The target is a PTS EIIA type-4 domain-containing protein from Bacillota, and the sequence used here may cover just one domain of it. The site spans several helices and neighboring loops, mixing hydrophobic and acidic side chains.

Target sequence: MVSILISGHGQISLGVLDAFEMIFGADPDVQAVPFLKGEGLPQVNEKFTNVYNTLDGNQELLILVDVFGGTPYNAAAQLAFGKENVDIVTGVNLPMLLEAAAGKNQSLAQLVEYLKEVSKDGIKNFKEEVRGIQTDEEDEEDLL

The starting binder is a 68-residue minibinder that meets the site with two helices: SPPLFRTYRQFPRIRDALILELGYFRRQIAALAAAGRADSRAGRSFRAQDAEAQRLFDDLVDRFLRLR

Computed backbone of the complex, before any changes:
Amino acid sequence: MVSILISGHGQISLGVLDAFEMIFGADPDVQAVPFLKGEGLPQVNEKFTNVYNTLDGNQELLILVDVFGGTPYNAAAQLAFGKENVDIVTGVNLPMLLEAAAGKNQSLAQLVEYLKEVSKDGIKNFKEEVRGIQTDEEDEEDLL
Amino acid sequence: SPPLFRTYRQFPRIRDALILELGYFRRQIAALAAAGRADSRAGRSFRAQDAEAQRLFDDLVDRFLRLR
Repeated sequence: MVSILISGHGQISLGVLDAFEMIFGADPDVQAVPFLKGEGLPQVNEKFTNVYNTLDGNQELLILVDVFGGTPYNAAAQLAFGKENVDIVTGVNLPMLLEAAAGKNQSLAQLVEYLKEVSKDGIKNFKEEVRGIQTDEEDEEDLL
Repeated sequence: SPPLFRTYRQFPRIRDALILELGYFRRQIAALAAAGRADSRAGRSFRAQDAEAQRLFDDLVDRFLRLR
């Protein structure tokens, strides 16, 4: 079972969690631990480490952060280094969190592979979607 | 288990539907529990539907990773 920690600068993780709960409901395996003004890497690493230390020995941890190389990422990387049961994915948003939470029964490695493939699907542009809708309408009558 | 999708274009639509169903069933389960009705017929029905939707989502992910 994968436990999910979301983080990022300021209120972003709290906002993503709030939106997630509107759609998916509260999930005891999904929590937000923000990087707030006045904190540095040691404070954020301590918060992440405290979450890790609450896990059962059979649990894995997926940390979703806002940007690669920021303080939340670096704090998570310090925790994850040398641990097979901890991994990090960057670019957290609502679609990514929904996919991660729905996929918690996967192994950590499989869930991370899945998220890397499908998270880009949540990024679309209107003009391309209009062209795709026309193509899908032409083929959709063949769907069962 | 039957295939969840026959073309790559079906995958996002089916995935989105399953995620929304999971969310709906889980919110109904939580609402019934808050009302003291977790073990009602409706509560058992929503838990069964949630379990089935979860099983289908797990199979969808497994298929995607095998076939990509």

All structures and effects below are computed from models of the interface, not measured. Each design is compared with the parent sequence, meaning the best binder up to that point.

The first design is L22V/F64L. Binder L22, in helix 1, rests on target F24, and F64, in helix 2, lies against target Y114, E117 and V118. With this pair logged, predicted affinity worsens. V22 still meets target F24, but L64 no longer reaches Y114, and binder Q54 and D58 lose their hydrogen bonds. Shorter side chains may fill the interface less well, though either swap could be responsible.

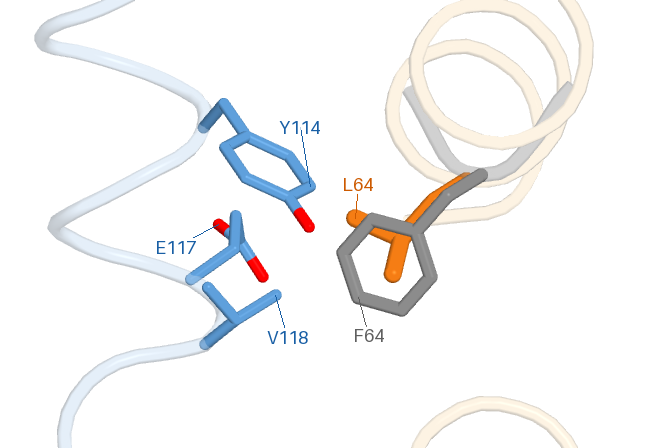
F64L beside target Y114, E117 and V118, with the old side chain gray, the new one orange and target residues blue. Here and below, any dashes link polar atoms that lie close in one sampled model; the discussion ignores those that don't recur across predictions.

R15K/I19L/L22Q changes three contacts on helix 1. R15 forms salt bridges with target E99 and D121, I19 sits on target L98 and E99, and L22 on target F24. Predicted affinity turns out far lower, and the model cannot place the binder reliably. Lysine keeps the charge but lacks arginine's broad guanidinium group, so it may struggle to bridge two carboxylates. The other swaps could matter just as much.

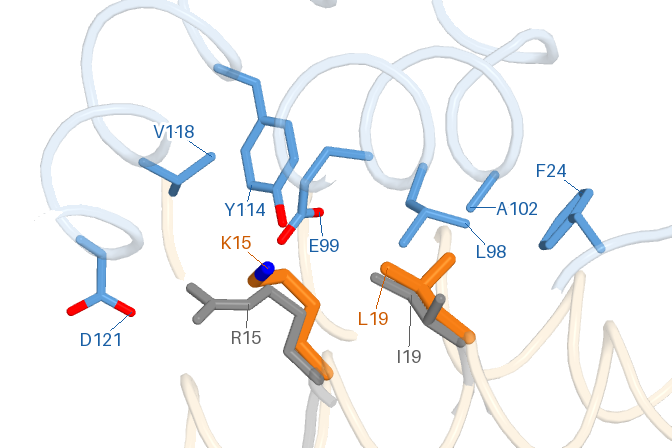
R15K and I19L overlaid on the parent's pose, near target F24, L98, E99 and D121.

Next is F57T/L60E, on helix 2. F57 covers target A102, G103 and Y114, while L60 only grazes Y114. With these swaps, predicted affinity falls sharply and no dependable pose emerges. Threonine probably cannot cover the surface a phenyl ring does, and glutamate puts a charge at its edge.

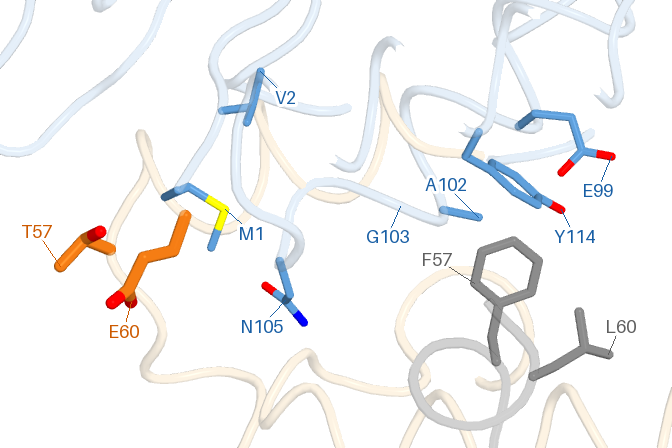
F57T and L60E overlaid on the parent's pose, near target A102, G103 and Y114.

In Q10L/G23Y, binder Q10 has no consistent partner, and G23 lightly brushes target I23 and F24. Edited this way, the binder is expected to bind much less strongly, with its placement uncertain. Glycine lets a helix approach closely, so I suspect there is no room for a tyrosine ring.

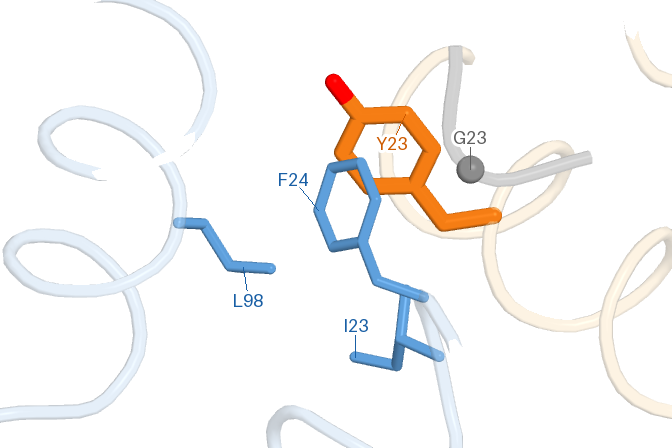
G23Y beside target I23, F24 and L98.

P12R/R13P/A51P involves residues with little direct contact: P12 skims target D121, while R13 and A51 have no regular partner. The combination is predicted to strongly disfavor binding, and the complex is poorly defined. Proline lacks the backbone NH needed for helical hydrogen bonding, so a new one in each helix may distort the scaffold. That leaves R12's own effect unknown.

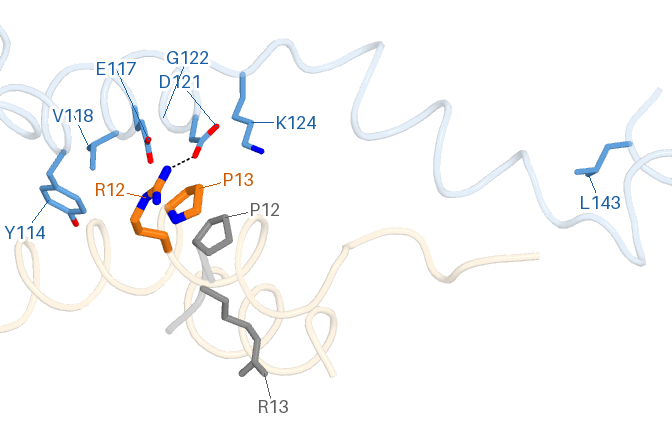
P12R and R13P near target E117, V118, D121 and K124.

R6W/R26W/F64L replaces R6, a loop residue with no stable contact, along with R26, which lies on target F24, and F64, on target Y114, E117 and V118. Modelled affinity worsens greatly, leaving no trustworthy pose. F64L has appeared before in a design that still docked, so the tryptophans deserve suspicion. A rigid indole may fit poorly where the flexible R26 lay.

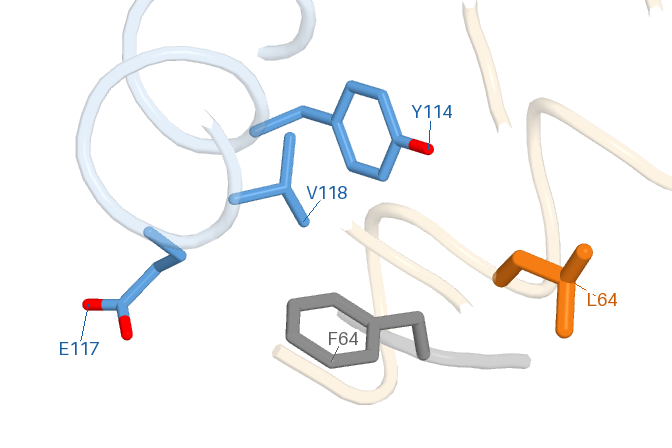
F64L overlaid on the parent's pose, beside target Y114, E117 and V118.

D58T/F64K/R68H alters the far end of the binder. D58 hydrogen-bonds to target N105, F64 contacts target Y114, E117 and V118, and R68 lies against target E113 and E117, forming a salt bridge with E113. Predicted affinity comes out essentially unchanged, so the parent stays. T58 keeps the hydrogen bond, H68 trades the salt bridge for a hydrogen bond to target E117, and K64 touches all three of F64's partners. Lysine's long hydrocarbon stem apparently stands in for the ring, reaching target Y114 where leucine did not.

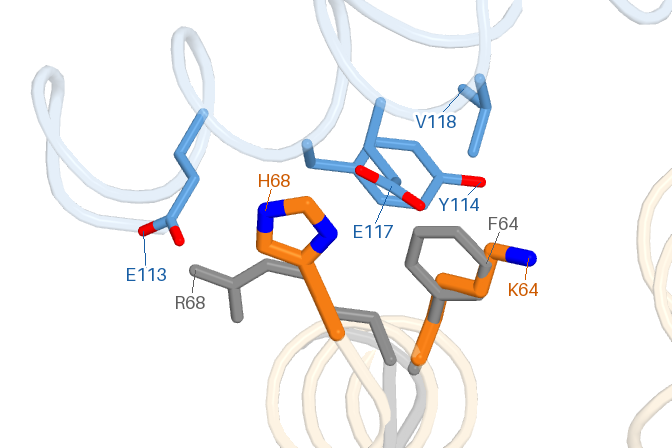
F64K and R68H with target E113, Y114, E117 and V118.

In R6M/V61E, binder R6 has no fixed partner, while V61 nestles against target Q106 and Y114. Computed affinity drops steeply, and the binder finds no convincing position. V61E is the likelier cause, since burying a carboxylate costs it favorable contacts with water.

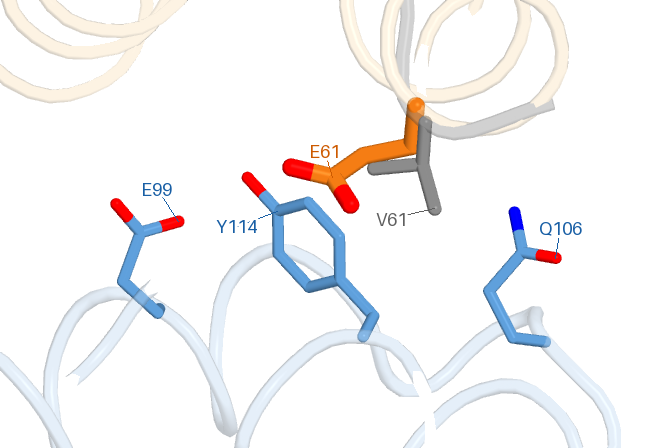
V61E overlaid on the parent's pose, near target E99, Q106 and Y114.

Y8R/S45R changes one residue in each helix, neither in sustained contact with the target. With these swaps the binder is predicted to bind more strongly, and this becomes the parent sequence. R8 just reaches target E117, R45 has no partner, and an unfavorable approach between binder D16 and target E99 disappears. The direct contacts explain little, but added positive charge plausibly suits this acidic surface.

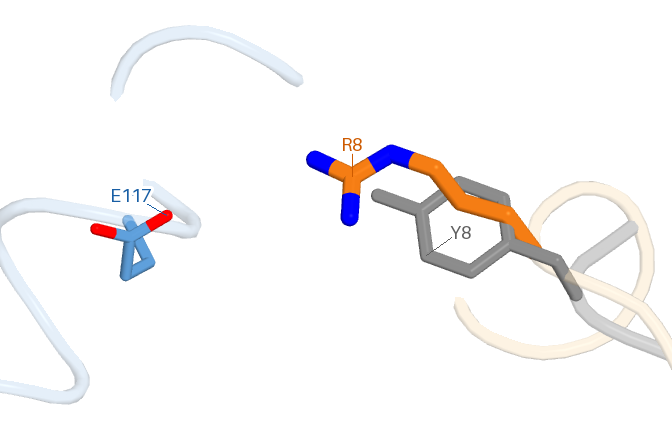
Y8R beside target E117.

Built on that parent is R27K/D62Q/R63E. R27 leans on target I23 and hydrogen-bonds to its backbone, D62 hardly touches target Q106, and R63 has no consistent contact. The set favors binding in the prediction, and all three swaps carry forward. K27 bonds to the backbone of target M22 and rests on G25, while Q62 hydrogen-bonds to target Q106 and Q110. Binder D58 gains a backbone hydrogen bond with target Q106, although R68 loses a salt bridge to E117, and E63 remains unengaged. Glutamine is longer than aspartate and can both donate and accept hydrogen bonds, which may account for part of the gain.

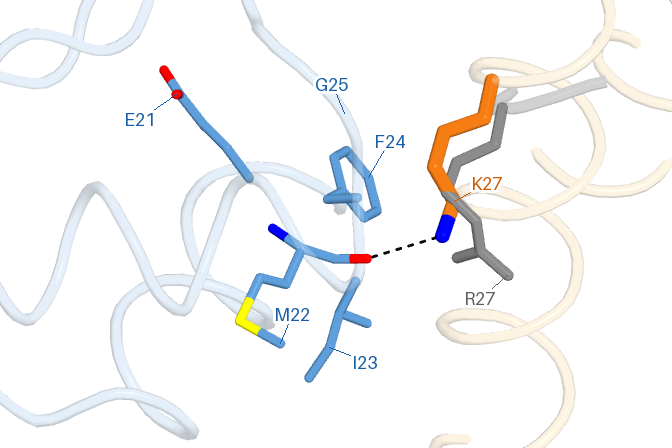
R27K beside target M22, I23, F24 and G25.

Now take R26W/L65R. R26 lies on target F24, close to the like charge of target K104, and L65 fits against target Q110, E113 and Y114. Predicted affinity worsens severely, with no reliable docking. Both designs containing R26W have now lost their pose, but L65R could also be disruptive, because it puts a charge into a packed position.

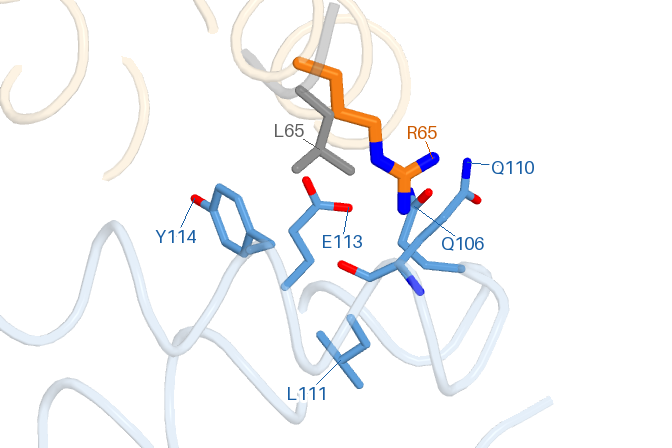
L65R overlaid on the parent's pose, near target Q110, E113 and Y114.

R8Y/Q62P restores the original tyrosine at position 8, where arginine now brushes target D142, and replaces the glutamine bonded to target Q106 and Q110. Affinity is predicted to be lower. Y8 has no lasting contact, and P62 only skims its two neighbors. The lost charge, the lost hydrogen bonds and a proline within helix 2 could all contribute.

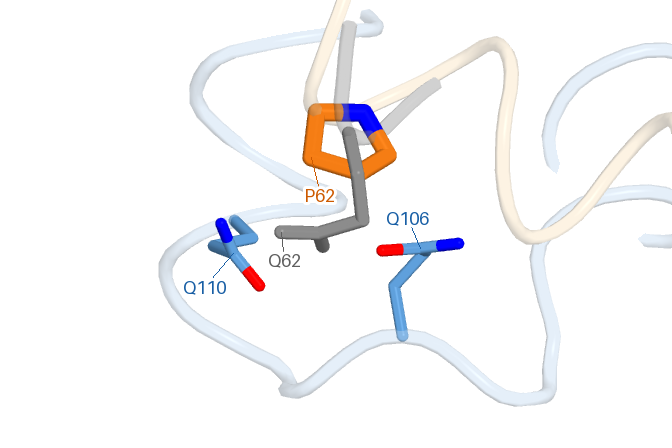
Q62P beside target Q106 and Q110.

In F11M/D58I, binder F11 sits on target Y114 and V118, while D58 hydrogen-bonds to target N105 and, through a backbone bond, to Q106. Modelled affinity falls a long way. M11 makes no steady contact, and I58 lies against target G103 and Q106 without either hydrogen bond. Binder Q62 and L65 also lose hold of target Q110. Both losses look costly: the ring's packing is gone, and isoleucine lacks the polar group that let threonine keep the bond to target N105.

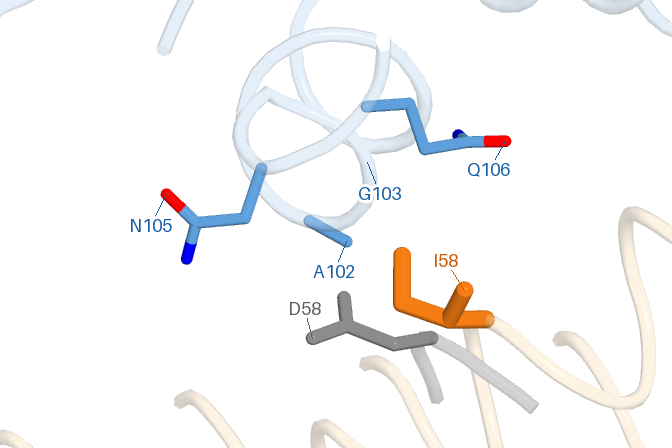
D58I with target A102, G103, N105 and Q106.

G23V/Q54P/Q62S touches both helices. G23 grazes target I23 and F24, Q54 hydrogen-bonds to the backbone of target A102, and Q62 bonds to target Q106 and Q110. This binder is expected to bind far less strongly, and its pose is unresolved. Valine may crowd position 23, as tyrosine seemed to, while proline may bend helix 2 and serine may fall short of its partners.

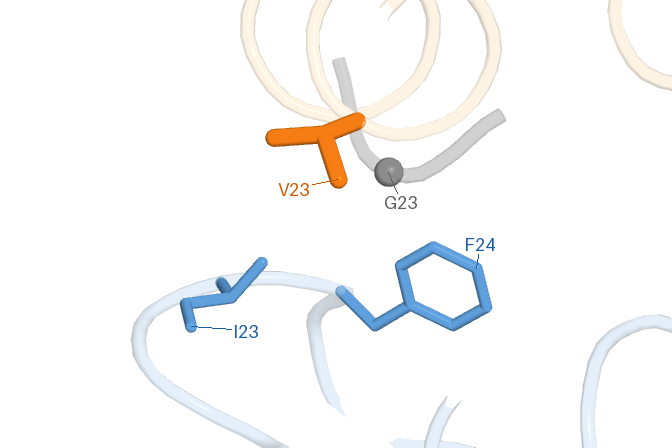
G23V beside target I23 and F24.

P12R/L22K revisits two positions on helix 1. P12 has no steady contact in this parent, and L22 rests on target F24. Together the swaps are predicted to favor binding, giving a new parent sequence. R12 lies against target D121, though near the positive K124, and K22 keeps the contact with target F24, presumably through its stem. Binder R26 gains hydrogen bonds to the backbone of target F24 and A26 and is no longer close to K104. Removing a helical proline and adding positive charge may both help. The result also points to the new prolines as the problem in P12R/R13P/A51P.

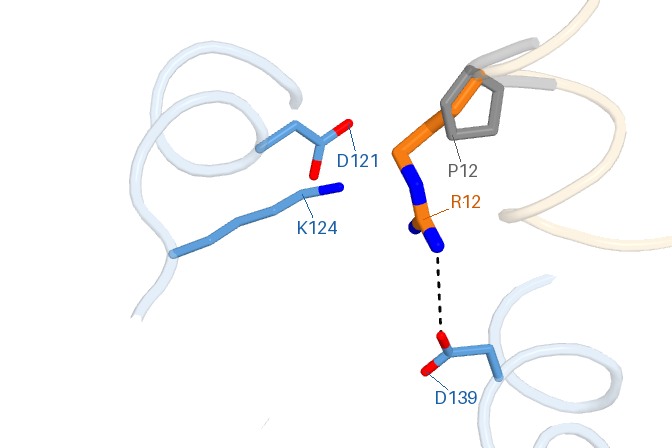
P12R near target D121, K124 and D139.

In R9S/R26I, binder R9 only glances off target D139. R26 lies on target F24, bonds to the backbone of F24 and A26, and forms a salt bridge with target D27. Computed affinity worsens substantially. S9 has no regular partner, and I26 keeps only the packing on target F24. The lost polar network is the likeliest explanation, and tryptophan could not have reproduced it either, though R9S also removes a positive charge.

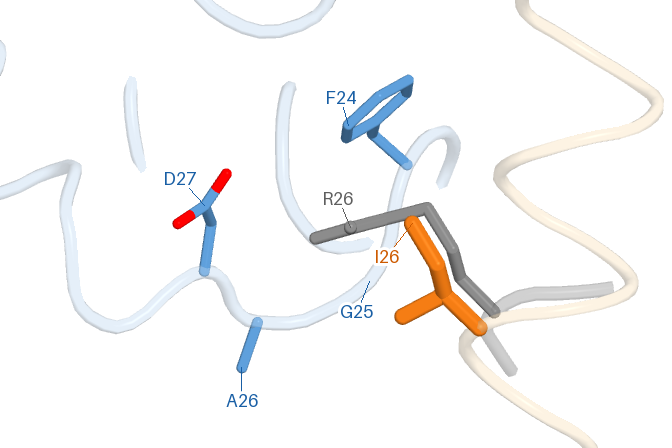
R26I with target F24, G25, A26 and D27.

R6Q/R12M replaces two arginines: R6 brushes target L144, and R12 lies against target D121 near K124. Predicted affinity turns out about the same, so the parent is kept. Q6 has no stable contact, while M12 still rests on target D121 without the like-charge neighbor. Position 12 therefore seems not to require a positive charge, and a long side chain that suits a helix may be enough.

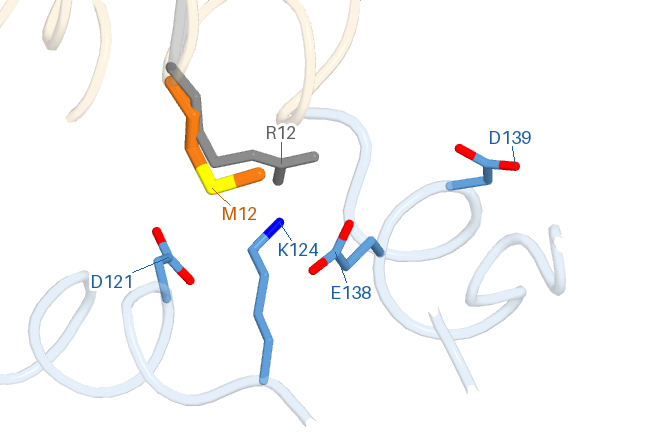
R12M near target D121, K124, E138 and D139.

The best design overall carries Y8R/P12R/L22K/R27K/S45R/D62Q/R63E. Its interface is modelled with confidence, and its predicted binding is far better than that of the starting binder.

Final sequence: SPPLFRTRRQFRRIRDALILEKGYFRKQIAALAAAGRADSRAGRRFRAQDAEAQRLFDDLVQEFLRLR

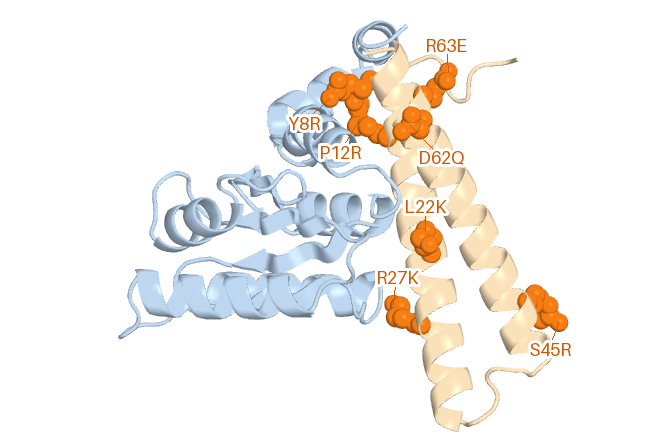
The final complex, with the target pale blue, the binder pale orange and side chains that differ from the start shown as orange spheres.

Since every design combines swaps, the preferences at single positions are inferences. The predictions favor keeping a hydrophobic core: binder F11 on target Y114 and V118, I19 on target F24 and L98, F57 over target A102 and G103, and V61 and L65 against target Y114. Binder position 64 appears to need enough reach to meet Y114, and position 22 enough to lie along target F24. Phenylalanine or lysine serves at 64, and leucine or lysine at 22.

Around that core, the models favor long basic side chains facing the target's acids: binder R15 with E99 and D121, R26 with D27 and the nearby backbone, and R8, which in the final complex forms a salt bridge with D121. They also favor hydrogen-bonding groups, with binder K27 and Q54 engaging the backbone of target M22 and A102, aspartate or threonine at 58 meeting target N105, and Q62 meeting target Q106 and Q110.

The predictions argue against new prolines within the helices, anything larger than glycine at binder position 23, charges at 61 or 65, giving up the rings at 11 and 57, and hydrophobic replacements for the polar contacts at 26 and 58.